Substitutions in a nanobody against a hemerythrin domain-containing protein

The target was a hemerythrin domain-containing protein from Pseudomonadota.

Target sequence: MELSYNDCGCSAEAAHKNEEATPSAPRELIPFILDRYHAVHRRELPELARLANKVETVHAEHARCPRGLAQFLADLEAELETHMTKEEQVLFPLLLANGGGCAPLAIRRMRLEHEDHHKALGELVRLTNDFSPPEGACGGWRRLYAGCAKLKADLEAHIALENEVLFPAFE

Starting nanobody, numbered sequentially along the chain: DVQLQESGGGLVQAGGSLRLSCAASGSILDFYIVGWWRQAPGKEREFVARIIDGRFTKLADSVKGRFTISIDSAENTLALQMNRLKPEDTAVYYCFAKNSREYWGQGTQVTVSS

Every structure and binding outcome described here was computed rather than measured.

The first round made the nanobody substitutions Y32F in CDR1 and D53N in CDR2. Following these, the complex was predicted to be less stable. Y32 had rested on target A153 and A157, while D53 lay against target F32 and Y37 and hydrogen-bonded to the latter. The variant could not be placed reliably, and the effects of losing a hydroxyl and a charge could not be separated. The starting sequence remained the working design.

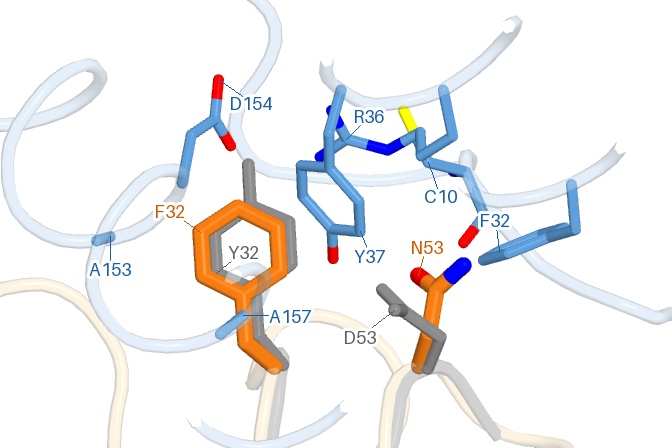
Y32F and D53N near target F32, Y37, A153 and A157, with old side chains gray, new ones orange and target residues blue. Here and below, any dashes link polar atoms that lie close in one sampled model; the text follows the consensus of the predictions, so the two can differ.

Round two tried Y32R, and the variant's predicted grip on the target was far tighter. Arginine kept the contacts with target A153 and A157 and added a salt bridge to target D154, despite lying near the target's positive R36 and K150. The bridge may have helped, although the whole pose also shifted. Y32R entered the working design.

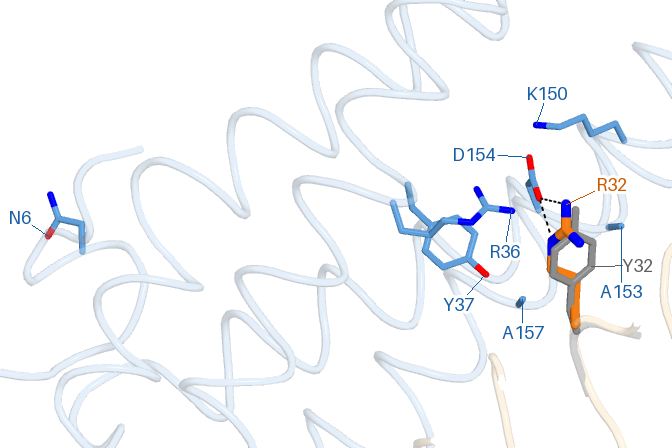
Y32R among target R36, K150, A153, D154 and A157.

In round three, I52P and D53S in CDR2 were expected to weaken the complex greatly. I52 had covered the target's hydrophobic A160 and L161, and D53 had engaged target F32 and Y37. No dependable pose emerged. Proline may have distorted the loop, or serine may have been too short to reach target Y37. Both were discarded.

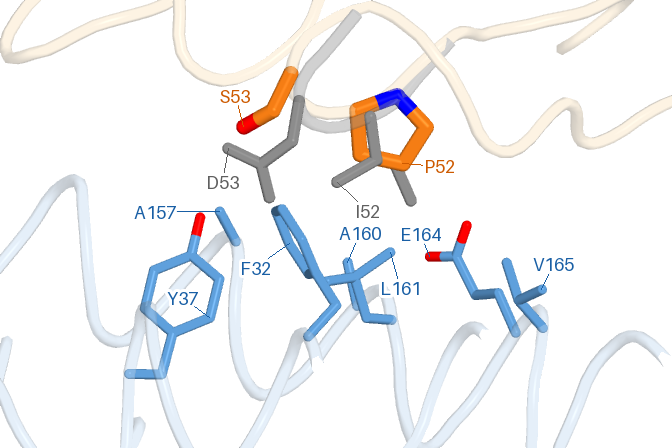
I52P and D53S beside target F32, Y37, A160 and L161.

Round four combined R32K in CDR1, F56S in CDR2 and N99S in CDR3, after which the modelled complex was much less stable. R32 had paired with target D154, F56 had nestled against target E28, L29, F32 and L161, and N99 had only grazed target A153 and E156. Taking an aromatic ring off that largely hydrophobic patch was a plausible cost, but no substitution was isolated and the new pose was uncertain. None was kept.

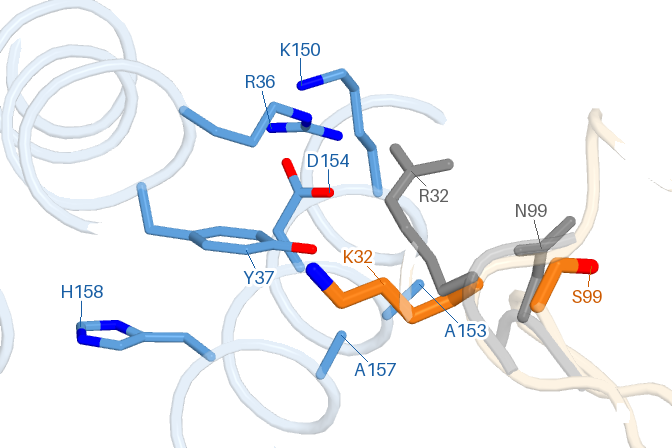
R32K and N99S with target K150, A153, D154 and A157.

Round five tested N99K, whose computed hold on the target was looser than the working design's. Lysine, like asparagine, merely brushed target A153 and E156, forming no salt bridge with the glutamate. The contacts did not explain the loss, and N99 stayed.

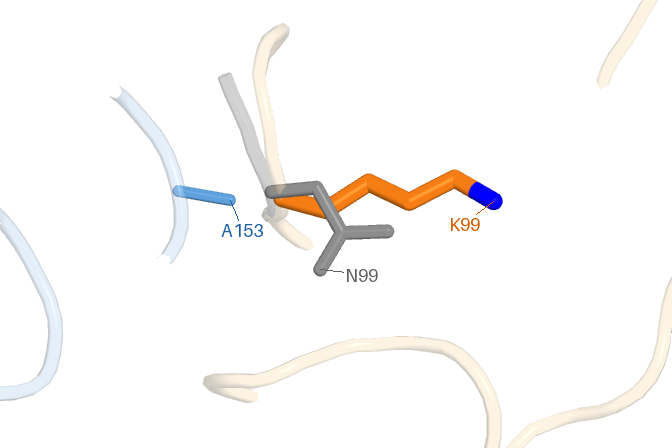
N99K near target A153.

In round six, F56L alone was expected to weaken the complex severely. The phenylalanine had sat against target E28, L29, F32 and L161, whereas the leucine variant found no convincing placement. Since leucine is also hydrophobic, the patch probably favored the size or flat face of an aromatic ring. F56 was retained.

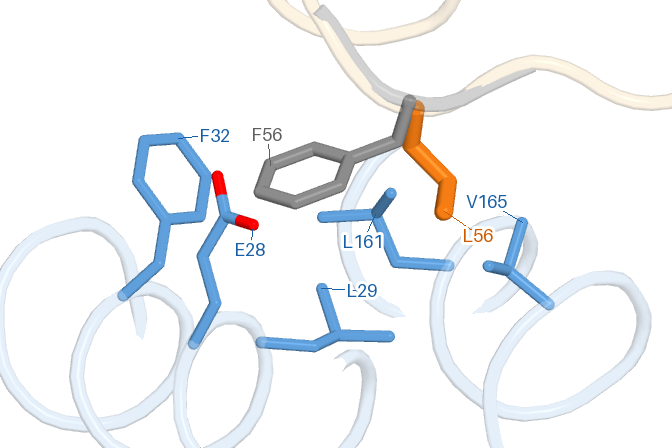
F56L facing target E28, L29, F32 and L161.

Round seven introduced R50D and F56Y in CDR2 and K98L in CDR3. Following these, predicted stability fell sharply. R50 and K98 had formed salt bridges with target E164 and E156, respectively. Neither replacement could do so, and aspartate might have repelled the glutamate. Tyrosine kept a ring at 56 but brought a hydroxyl to a mostly nonpolar surface. With the pose unresolved, any of these could have contributed, and all were dropped.

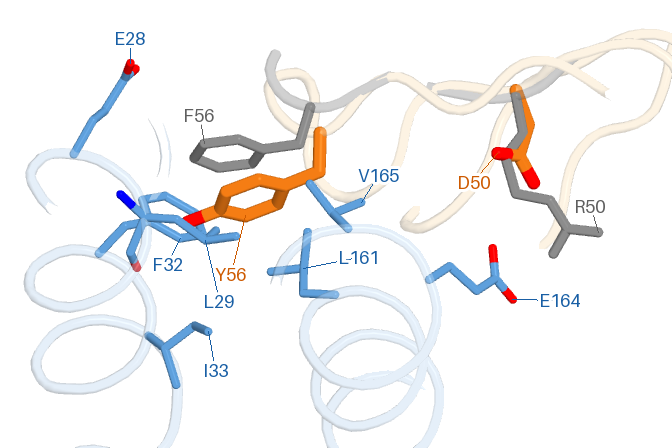
F56Y and R50D with target L29, F32, L161 and E164.

Round eight paired I33V in CDR1 with T57Y in CDR2, and the modelled grip was far looser. I33 had lightly touched target A157 and A160, while valine made no consistent contact. Tyrosine at 57 skimmed target V165, as threonine had. Elsewhere, nanobody R55 lost its packing against target F32, suggesting an indirect effect on how the loops sat. The working design was unchanged.

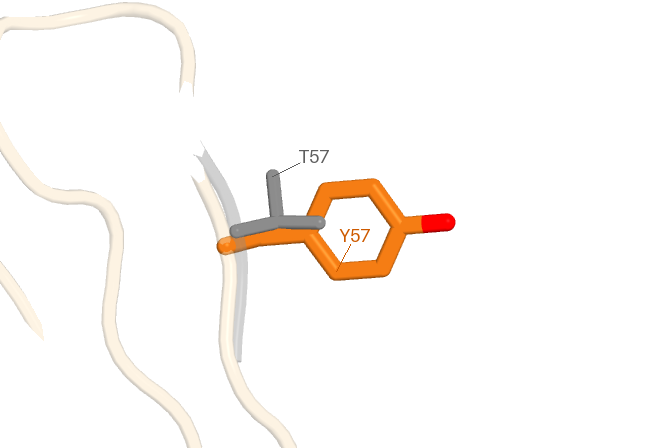
T57Y, with no target residue close enough to be drawn.

In round nine, the CDR2 substitutions R55H and K58Y were predicted to destabilize the complex greatly. R55 had formed a salt bridge with target E28 and leaned on target F32. K58 had lain against target E164 and hydrogen-bonded to its backbone. The variant had no trustworthy pose, but losing positive charge beside these glutamates was a possible cause. Neither substitution was adopted.

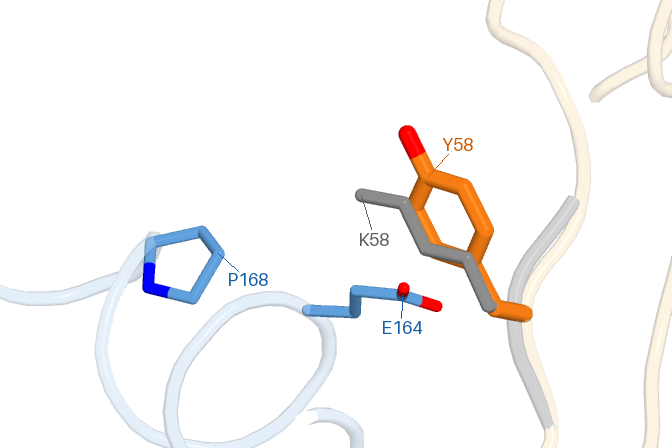
K58Y beside target E164 and P168.

Following F56V in round ten, the computed complex was far less stable. No clear binding arrangement replaced the ring's contacts with target E28, L29, F32 and L161. Short, branched valine presumably could not span this patch, in line with the leucine result, so F56 remained.

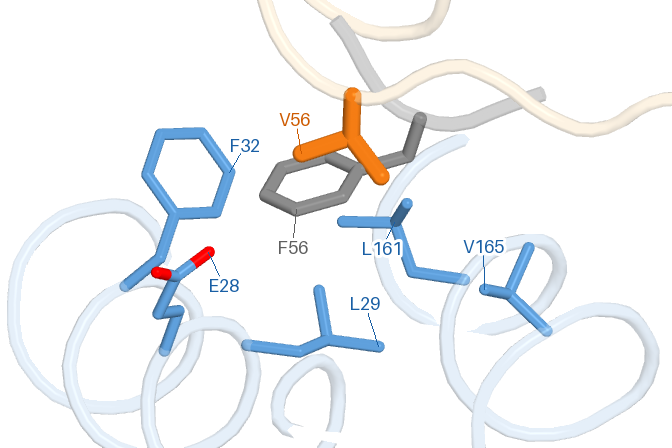
F56V with target E28, L29, F32 and L161.

Round eleven joined F56M to N99K, and the predicted hold was much weaker. The variant could not be positioned with confidence, leaving both the packing at 56 and the glancing contacts at 99 in doubt. N99K alone had cost less, which suggested that flexible methionine was another poor substitute for the ring. Both were set aside.

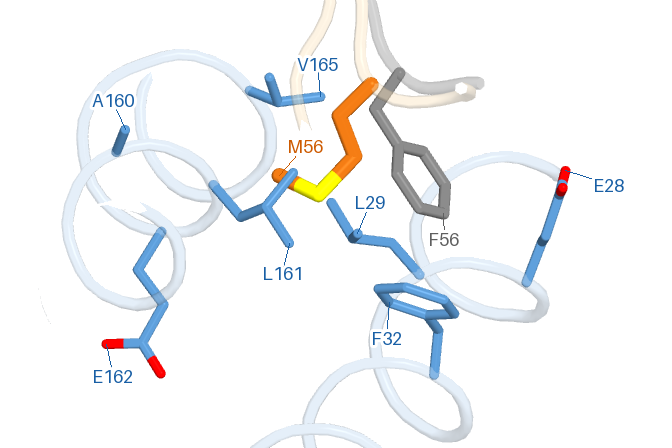
F56M near target E28, L29, F32 and L161.

In round twelve, R50K in CDR2 was expected to strengthen the complex. Arginine had both pressed against target E164 and formed a salt bridge with it, and lysine kept only the bridge. The smaller charged group may have been easier to accommodate, although the contacts offered no clear reason for the gain. R50K joined Y32R in the working design.

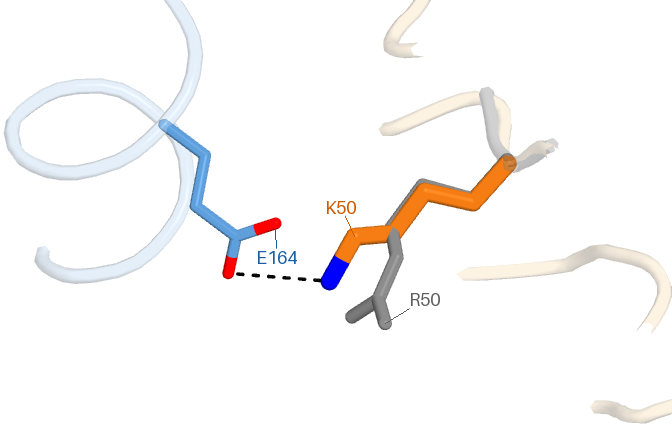
R50K beside target E164.

Round thirteen made R32A and F56W, after which the modelled complex was more stable. Alanine still touched target A153 but gave up target A157 and the bridge to target D154, while escaping the like charges of target R36 and K150. Tryptophan covered the same residues as phenylalanine, with a larger aromatic surface. Nanobody I52 gained contact with target A157, and nanobody D53 gained a salt bridge to target R36 while losing its packing against target Y37. Better coverage, reduced repulsion or both could have accounted for the gain. Both substitutions were carried forward.

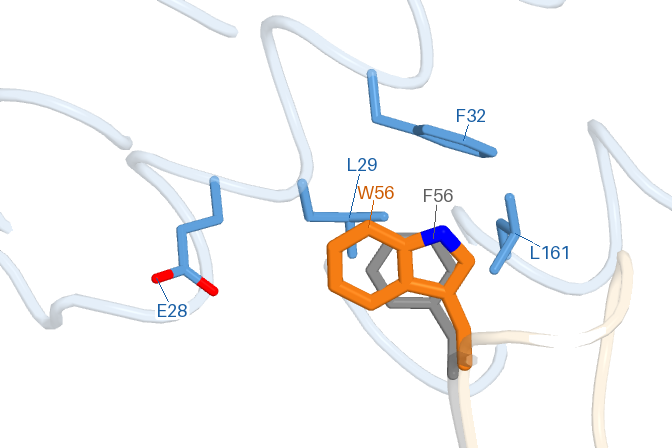
F56W against target E28, L29, F32 and L161.

Round fourteen combined K50I in CDR2 with S100L and R101H in CDR3, and the predicted grip was tighter than before. Serine had contacted target F131 and A149 and made a backbone hydrogen bond to target K152, whereas leucine packed against all of these. I50 and H101 lost their predecessors' salt bridges and only grazed target E164 and D130, respectively, with the hydrogen bond to the D130 backbone also gone.

Meanwhile, nanobody K58 picked up a salt bridge to target E164, and nanobody D53 again packed against target Y37 while releasing target R36. Nanobody A32 and I52 lost touch with target A153 and A157, respectively. Leucine's nonpolar bulk and the K58 bridge may have outweighed the losses, but no single substitution could be credited. All three entered the working design.

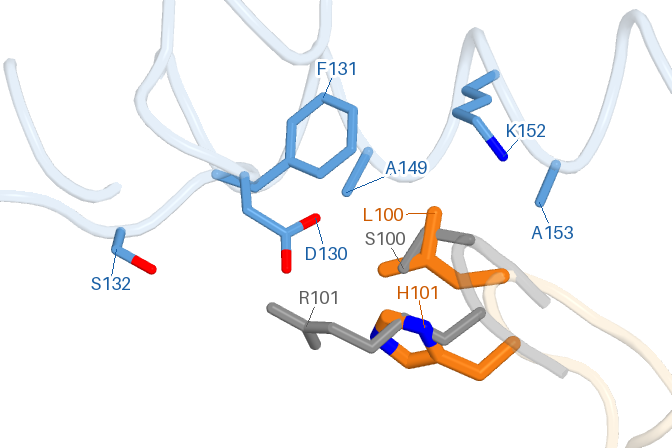
S100L and R101H near target D130, F131, A149 and K152.

In round fifteen, D53K and K58R in CDR2, with H101N in CDR3, were expected to weaken the complex drastically. D53 had hydrogen-bonded to target Y37, K58 had engaged both the backbone and side chain of target E164, and H101 had scarcely reached target D130. The new pose was indeterminate. A positive charge at 53 might have been repelled by target R36, or arginine might have fitted poorly at 58. None was retained.

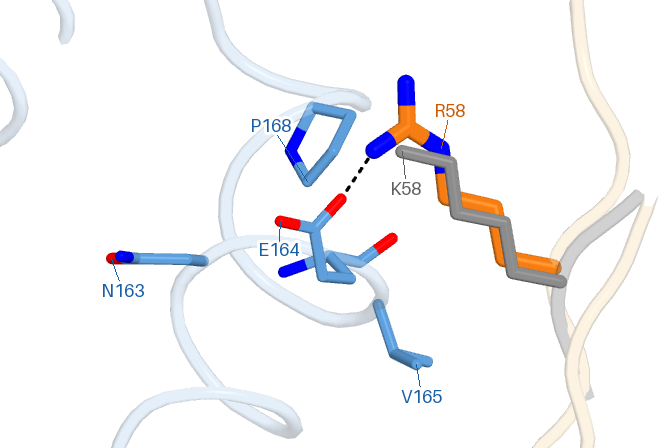
K58R beside target N163, E164, V165 and P168.

Following I33A in CDR1 in round sixteen, the complex was predicted to be far less stable. Isoleucine had made only slight contact with target A157 and A160, yet the alanine variant had no reliable pose. Those contacts hardly explained so large a loss. I33 may have supported the nanobody's own binding surface, which would also fit the earlier variant containing I33V. Isoleucine stayed.

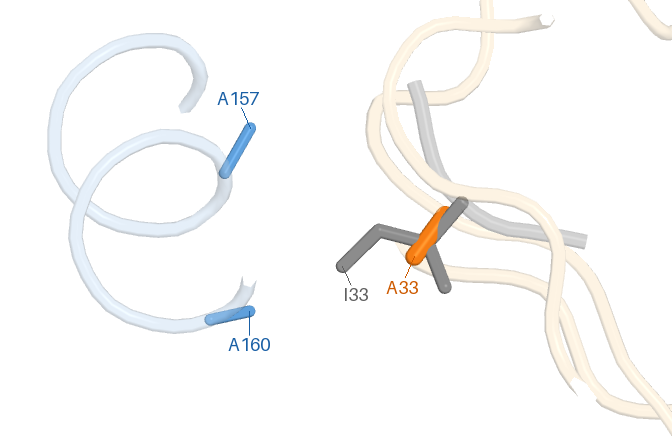
I33A near target A157 and A160.

The best design overall came from round fourteen. It differed from the start by Y32A, R50I, F56W, S100L and R101H, and was predicted to bind far better, through a confidently modelled interface.

Final sequence: DVQLQESGGGLVQAGGSLRLSCAASGSILDFAIVGWWRQAPGKEREFVAIIIDGRWTKLADSVKGRFTISIDSAENTLALQMNRLKPEDTAVYYCFAKNLHEYWGQGTQVTVSS

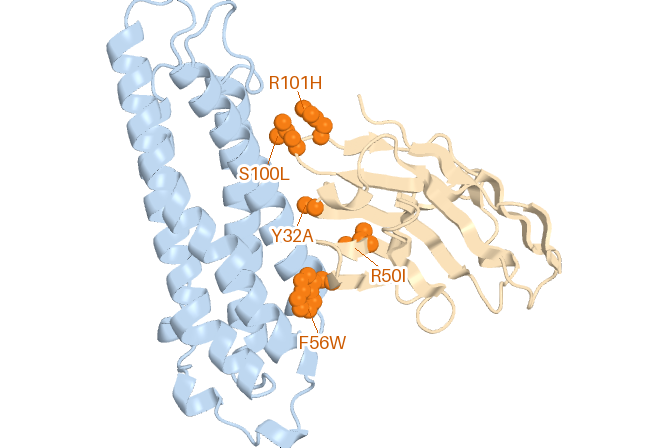
The whole final complex, with the target pale blue, the nanobody pale orange and side chains that differ from the start as orange spheres.

For this target, the predictions favored an interface carried by CDR2 and CDR3. Its hydrophobic part called for a large aromatic side chain at nanobody position 56, against target E28, L29, F32 and L161. The best design also had aliphatic side chains at 52, against target A160 and L161, and at 100, against target F131, A149 and K152. Its polar contacts came from aspartate at 53, hydrogen-bonded to target Y37, and lysines at 58 and 98, paired with target E164 and E156. These latter five positions were varied only in combination with others, so their preferences were less certain. Salt bridges from nanobody positions 32, 50 and 101 could be given up alongside other changes.

The predictions argued most directly against a nonaromatic side chain at nanobody position 56, alanine at 33 and lysine at 99. More tentatively, they favored avoiding proline at 52 and leaving D53, K58 and K98 in place.